The target is a bacterial methylated-DNA--[protein]-cysteine S-methyltransferase, a protein that repairs alkylated DNA. The site of interest spans an exposed loop and its flanking helices.

Target sequence: MYIEKIKFKNFIVLIKANDEYLVSIDITNLNSIQEKSNHITKMTKIELEKYFNGEKYDFSKIKLNLNEHTIFRQNVLNQLKKIPYGTTVTYKELANSLNSKAFMAVGTALSKNPYLIILPCHRVIRSDASIGNFTCAVNGIKEYLLNLEKEYLSNKYRE

Starting 64-residue minibinder: QLTPAERRFLARARRALRMMREYAERYPGEDWLHRALFRRLRELFSTPEEAEAFERIRRELARQ

Computed backbone of the complex, before any changes:
């Protein structure tokens, strides 16, 4: 297992990979993690650092593995890739795009997202425009990511 | 002759429409994505009049 971290503000982004695939992207405030990199963690770290700097919004070069998830969950997680940077959709809109009325099952699939940020579950919100739940234990991360993207998009069109 | 405000509006509208066109090419037929992106980009305009003007330009270009 290879691990790299990005320290950003008061949280840490954990990048985990094996020899073949990115295993997970997690967010934590734990500092005691020893790093051991490979080519996958190094490339993913560079791409995520570009994202946090407002330079990157396409992660198509990073190979993901969703085989442990049910076909329904794979479909939900793959649909996330399509949500535009700096925008949001509702759980209902996402479910409808998959011809599904199982809104709770969509929410469960999002809670099982192994690749935070790269599969942008943070862009899915409740119909009342409230943020809703997020997969990691670090409070305020979903709001932070949404605000980061919103500010970048606004700055891109300001001039 | 265009005012500075009109030039800024048109530059912003052109950038927004390019972004929408690029996403439409990447994800053809995904109306829910196009709606979500339009919703967000419309919010970047300063007044309701500018947002309505952007919407009219978008509709006119969609006929082409």
């Amino acid at each position: 297992m290879y691990i790299e971290k990005i320290k950003f503000k008061n949280f840490i982004v954990l990048i985990k990979a094996n020899d073949e695939y990115l295993v997970s992207i997690d967010i934590t405030n734990l500092n005691s993690i020893q790093e051991k990199s490979n080519h996958i963690t190094k490339m993913t770290k560079i791409e995520l650092e570009k994202y946090f700097n407002g330079e990157k919004y396409d992660f198509s070069k990073i190979k993901l593995n969703l085989n442990e998830h049910t076909i329904f969950r794979q479909n939900v997680l793959n649909q996330l890739k399509k949500i535009p940077y700096g925008t949001t959709v509702t759980y209902k809109e996402l479910a409808n795009s998959l011809n599904s009325k199982a809104f709770m099952a969509v929410g469960t699939a999002l809670s099982k997202n192994p690749y935070l940020i790269i599969l942008p579950c943070h862009r899915v919100i409740r119909s009342d425009a409230s943020i809703g739940n997020f997969t990691c234990a670090v409070n305020g991360i979903k709001e932070y990511l949404l605000n980061l993207e919103k500010e970048y998009l606004s700055n891109k069109y300001r001039e | 002759q265009l005012t500075p405000a009109e030039r800024r509006f048109l530059a912003r509208a052109r950038r927004a429409l390019r972004m929408m066109r690029e996403y439409a090419e990447r994800y053809p037929g995904e109306d829910w994505l196009h709606r979500a992106l339009f919703r967000r980009l419309r919010e970047l305009f300063s007044t309701p009049e500018e947002a309505e003007a952007f919407e009219r330009i978008r509709r006119e270009l969609a006929r082409q």

The binder's helix 2 lies across the target loop from Ile83 to Val89, while helix 1 meets target Pro84, Leu153 and Tyr157. Each design mutates the working design, meaning the best binder so far. All structures and outcomes here are computed predictions, unverified by measurement.

## Design 1

Tyr27→Trp, Trp32→His and Leu44→Arg are combined. Loop residue Tyr27 rests on target Lys82; in helix 2, Trp32 covers target Gln79, Val89, Glu93, Leu94 and Ser97, and Leu44 meets target Ser154 and Tyr157. The set is predicted to be affinity-reducing. The binder shifts, His32 retains only target Ser97, and Arg44 hydrogen-bonds to the target Gly86 backbone. Lost packing at both ends of helix 2 may be responsible.

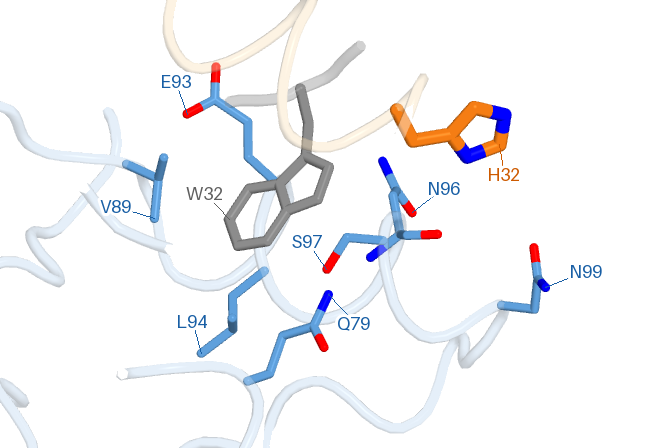
Trp32→His near target Gln79, Glu93 and Ser97, with the old side chain gray, the new one orange and target residues blue. Dashes in these pictures mark polar contacts in a single prediction; some don't hold up in repeat predictions, and the text doesn't count them.

## Design 2

Leu33→Lys replaces a helix 2 leucine lying against target Lys82 and Ile83. The change seems to hurt modelled binding severely. No reliable pose emerges, plausibly because a positive charge replaces nonpolar packing beside a target lysine.

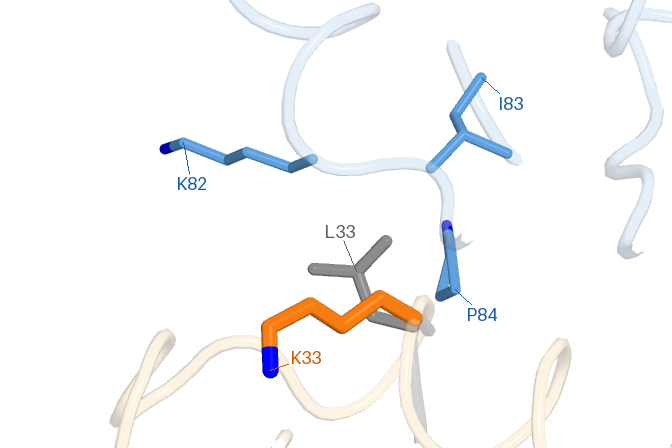
Leu33→Lys with target Lys82, Ile83 and Pro84.

## Design 3

This design carries Arg15→Phe, Trp32→Asn and Ala36→Met. Arg15 in helix 1 contacts target Tyr157, Trp32 covers the patch around target Glu93, and Ala36 grazes target Thr87 to Val89. Against the working design, predicted binding is far weaker. The binder cannot be placed confidently; lost packing at position 32 or crowding at 36 could contribute.

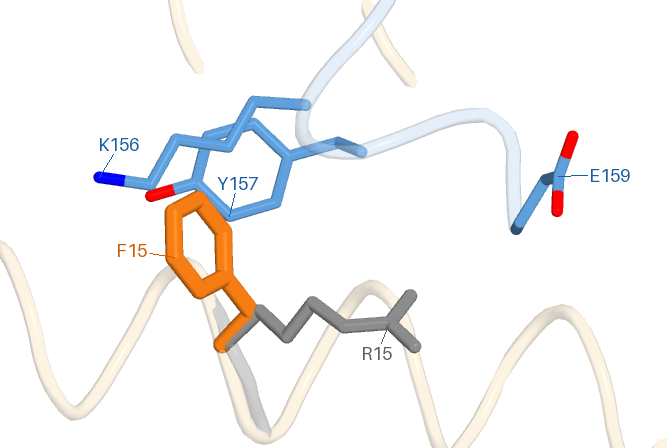
Arg15→Phe, overlaid on the earlier pose, with target Lys156, Tyr157 and Glu159.

## Design 4

Ala11→Arg and Met19→His in helix 1 accompany Ser46→Asp in a loop. Of the old residues, only Met19 steadily touches the target, at Leu153 and Tyr157. This binder is predicted to bind more tightly and becomes the working design. Arg11 forms a salt bridge with target Glu159, His19 hydrogen-bonds to target Tyr157, and binder Ala16 settles against that ring. Asp46 finds no lasting partner, so the gain probably arises in helix 1, though no mutation is isolated.

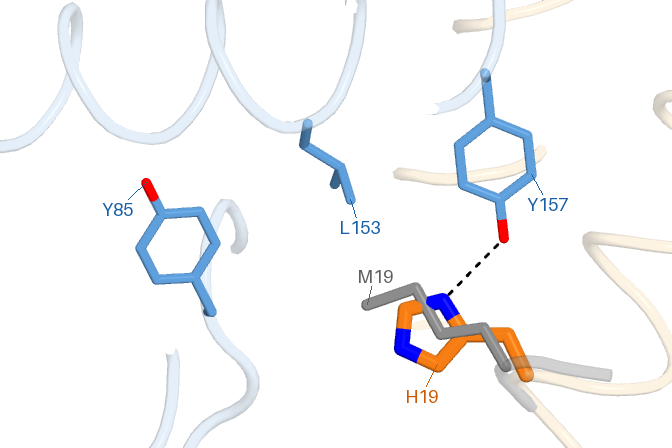
Met19→His with target Tyr85, Leu153 and Tyr157.

## Design 5

The mutations are Glu30→Arg, Leu37→Arg and Arg39→Pro. Glu30 and Arg39 form salt bridges with target Lys82 and Glu93, respectively, and Leu37 sits on target Pro84. The combination is computed to be strongly affinity-reducing. No dependable pose remains; charge reversal, charge at a nonpolar contact and proline within helix 2 are all plausible causes.

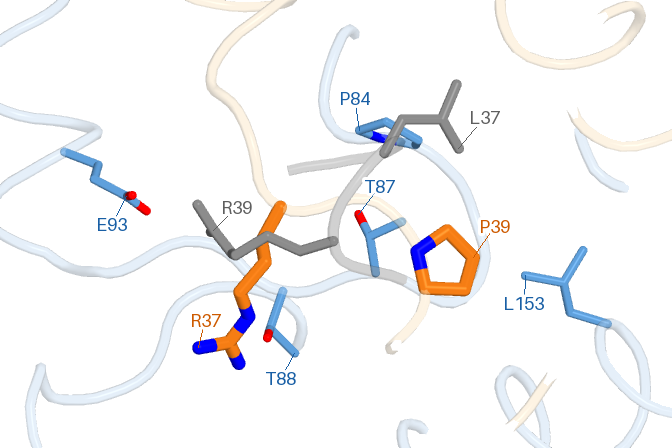
Leu37→Arg and Arg39→Pro, overlaid on the earlier pose, with target Pro84, Thr88 and Glu93.

## Design 6

Leu33→Tyr, Arg39→His and Arg40→Phe all fall in helix 2. Leu33 contacts target Lys82 and Ile83, Arg39 pairs with target Glu93, and Arg40 hydrogen-bonds to target Ser154 and the backbones of Gly86 and Lys150. The changes seem to hurt predicted binding badly. The pose is uncertain, but phenylalanine cannot reproduce arginine's hydrogen bonds, which may explain part of the loss.

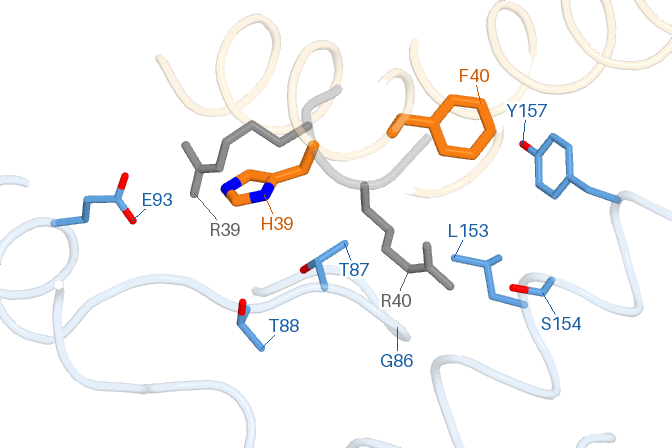
Arg40→Phe and Arg39→His, overlaid on the earlier pose, with target Gly86, Glu93 and Ser154.

## Design 7

Leu44→Ile reshapes the side chain against target Ser154 and Tyr157. Predicted binding is about equivalent to that of the working design, which is retained. Ile44 keeps only target Tyr157, apparently enough nonpolar contact here.

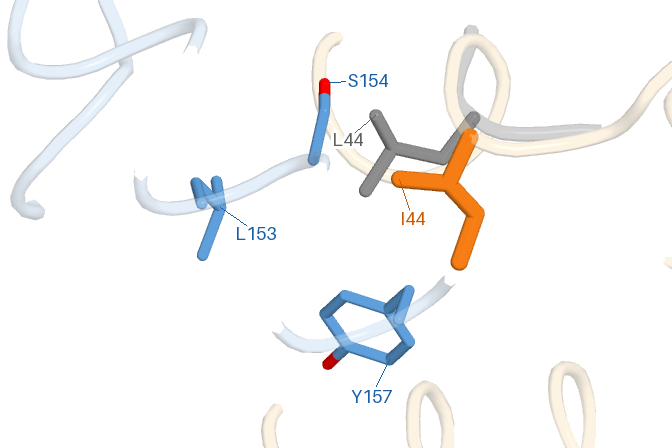
Leu44→Ile with target Leu153, Ser154 and Tyr157.

## Design 8

Arg15→Glu, Arg26→Gly and Leu44→Gln come together. Arg15 engages target Lys156 and Tyr157, Arg26 pairs with target Asp58, and Leu44 touches target Ser154 and Tyr157. This binder is expected to bind much more loosely. Glu15 loses target Lys156 and Gly26 loses the salt bridge, although Gln44 preserves packing and hydrogen-bonds to target Ser154. Negative charge near target Glu159, or glycine destabilizing helix 1, may outweigh that bond.

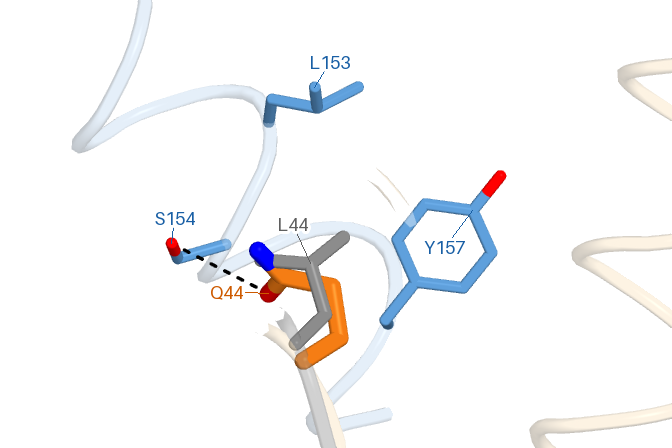
Leu44→Gln with target Leu153, Ser154 and Tyr157.

## Design 9

Leu37→Val shortens the side chain on target Pro84. The mutation is modelled as affinity-reducing. Val37 still reaches the proline, but binder Ala16 loses target Tyr157 and binder Arg40 loses target Thr87. Although other contacts appear, leucine probably seats the helices better.

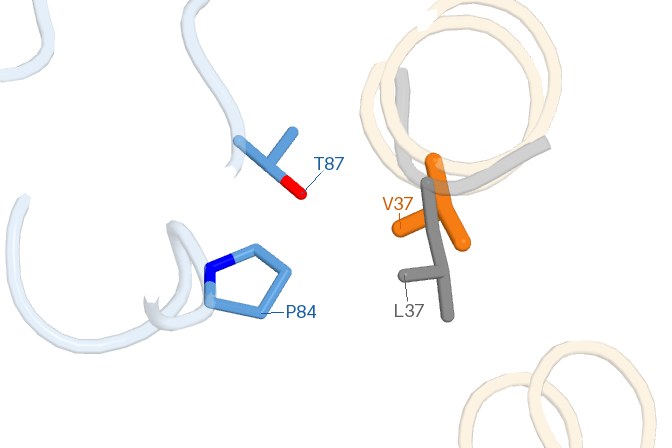
Leu37→Val with target Pro84 and Thr87.

## Design 10

Arg12→Met, Ala16→Leu and Leu44→Tyr surround target Tyr157, which Arg12 skims and the other two contact directly. The changes seem to hurt computed affinity. Met12 and Leu16 lie against that ring, while Tyr44 meets target Leu153 and Ser154. Binder Arg40 loses its hydrogen bonds to target Lys150 and Ser154, suggesting that the added bulk disturbs it.

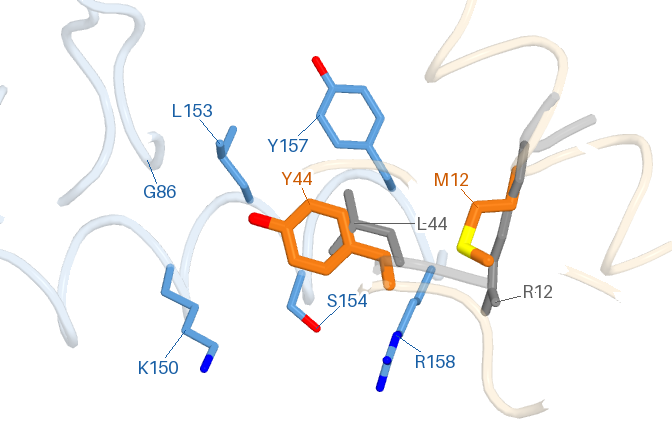
Leu44→Tyr and Arg12→Met with target Leu153, Ser154, Tyr157 and Arg158.

## Design 11

Trp32→Tyr changes the ring now covering target Val89, Glu93, Leu94 and Ser97. Relative to the working design, predicted binding is stronger, and the mutation is carried forward. Tyr32 gives up target Leu94 but hydrogen-bonds to target Gln79 and Ser97, and binder Glu30 also bonds to that glutamine. A smaller side chain may fit this partly polar patch better while letting Glu30 engage.

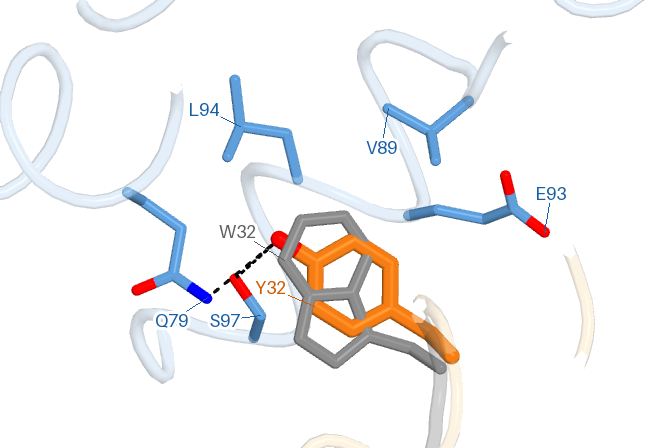
Trp32→Tyr with target Gln79, Val89, Glu93 and Ser97.

## Design 12

This design combines Glu30→Thr, Tyr32→Asn and Leu37→Trp. Glu30 engages target Gln79 and Lys82, Tyr32 bonds to target Gln79 and Ser97, and Leu37 covers target Pro84. The binder is predicted to hold the target far more loosely. Its placement is unresolved, possibly reflecting a lost salt bridge, reduced packing and crowding at the proline.

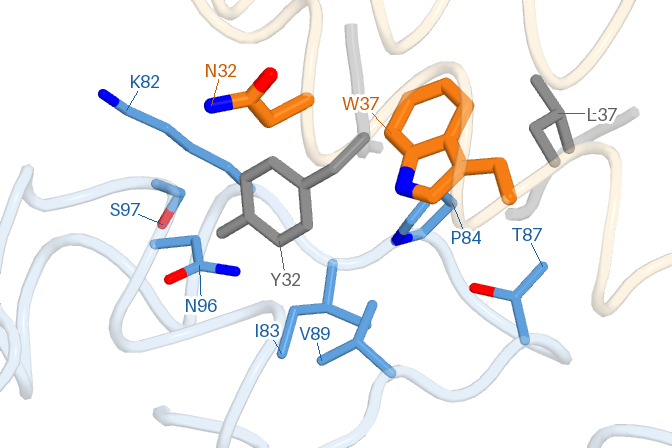
Tyr32→Asn and Leu37→Trp with target Pro84, Val89 and Ser97.

## Design 13

Leu44→Ile, facing target Ser154 and Tyr157, recurs with Tyr32 present. It is computed to be roughly affinity-neutral and is not adopted. Ile44 again keeps target Tyr157. Binder Arg39 loses its salt bridge to target Glu93, apparently at little net cost.

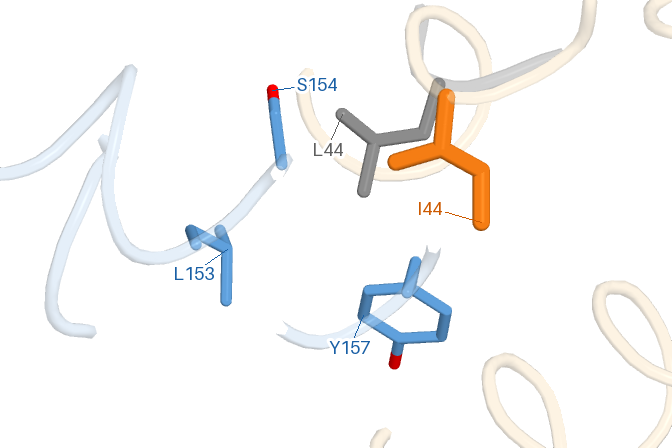
Leu44→Ile beside target Leu153, Ser154 and Tyr157.

## Design 14

Arg39→Lys alters the partner of target Glu93. The change seems to do little to predicted affinity, and Arg39 stays. Lys39 makes no persistent contact, suggesting that this salt bridge contributes little.

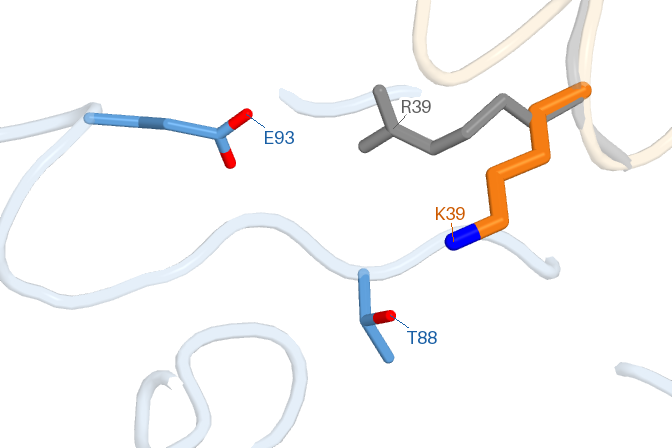
Arg39→Lys with target Thr88 and Glu93.

## Design 15

Arg26→Asn replaces the helix 1 residue paired with target Asp58. Modelled binding roughly matches the working design, which keeps Arg26. Asn26 has no steady partner, so this bridge also appears dispensable, as surface ion pairs often are.

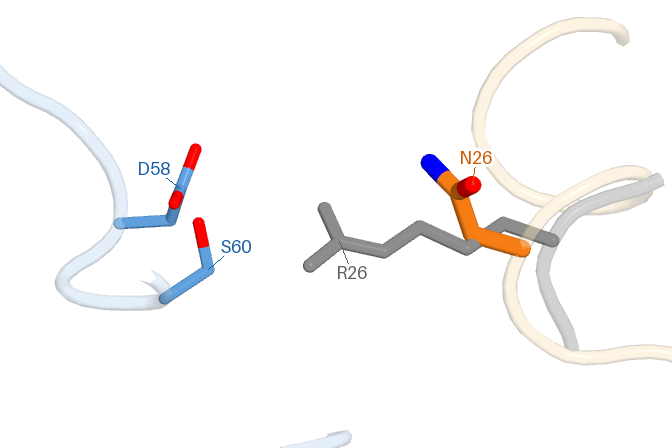
Arg26→Asn with target Asp58 and Ser60.

## Design 16

The mutations are Tyr27→Leu, Tyr32→Trp and Ala36→Met. Tyr27 leans on target Lys82, Tyr32 bonds to target Gln79 and Ser97, and Ala36 brushes the target loop. This binder is expected to bind far less tightly. Leu27 preserves its contact, but positions 30 and 32 lose their hydrogen bonds, and Met36 adds only glancing contact. Restoring tryptophan probably explains some of the loss; the other mutations' shares are unclear.

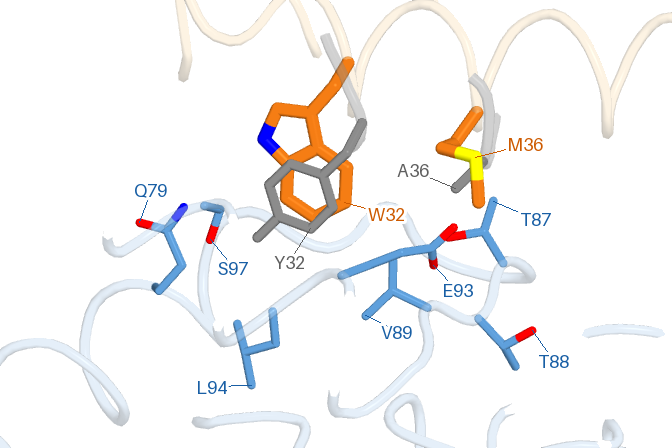
Tyr32→Trp and Ala36→Met with target Gln79, Thr87, Val89 and Ser97.

## Design 17

Arg12→Lys, Tyr32→Val and Arg58→Tyr are combined. Arg12 lies near the like-charged target Arg158, Tyr32 bonds to target Gln79 and Ser97, and binder Arg58 in helix 3 has no stable target contact. The set is predicted to be affinity-enhancing and is adopted. Lys12 rests on target Tyr157, Val32 contacts target Glu93, Asn96 and Ser97, and Tyr58 remains unengaged. Binder Leu33 trades target Ile83 and Pro84 for Ser97. Reduced repulsion and repacking may offset the lost hydrogen bonds, but no single mutation can be credited.

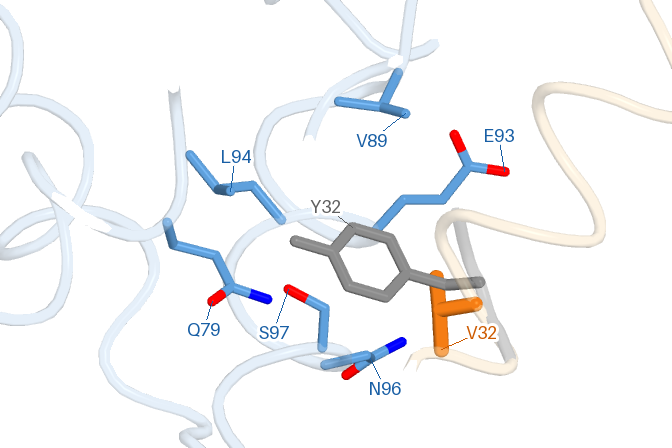
Tyr32→Val with target Glu93, Asn96 and Ser97.

## Final design and target preferences

Design 17 is the best overall, with a confidently modelled interface and far stronger predicted binding than the start. It carries Ala11→Arg, Arg12→Lys, Met19→His, Trp32→Val, Ser46→Asp and Arg58→Tyr.

Final sequence: QLTPAERRFLRKARRALRHMREYAERYPGEDVLHRALFRRLRELFDTPEEAEAFERIYRELARQ

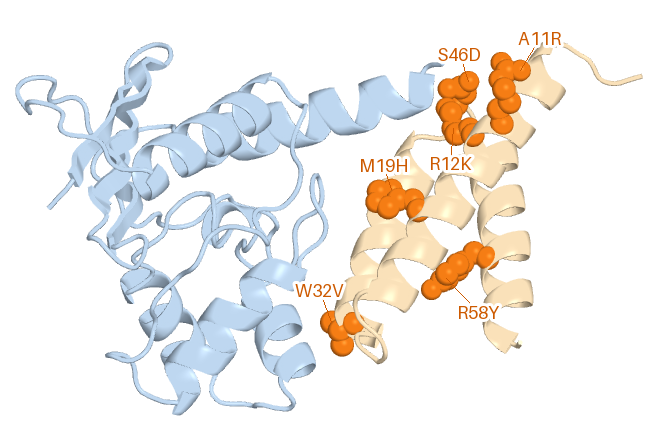
The final complex, with the target pale blue, the binder pale orange and side chains that differ from the start as orange spheres.

The predictions most clearly favor leucine at binder positions 33 and 37, against target Lys82 and Pro84. At position 32, tyrosine surpasses tryptophan, and valine serves well alongside other mutations. Leucine or isoleucine suits position 44, against target Tyr157. Evidence from combined mutations also favors surrounding that tyrosine with binder Lys12, Arg15, a small Ala16 and a hydrogen-bonding His19. It likewise supports keeping Glu30 paired with target Lys82, and Arg40 linking target Gly86, Lys150 and Ser154. The salt bridges of binder Arg26 and Arg39 each appear optional.

The predictions disfavor lysine at 33 and shortening 37 to valine. Less certainly, they disfavor histidine or asparagine at 32, methionine at 36, and added bulk around target Tyr157 that disturbs the hydrogen bonds of binder Arg40.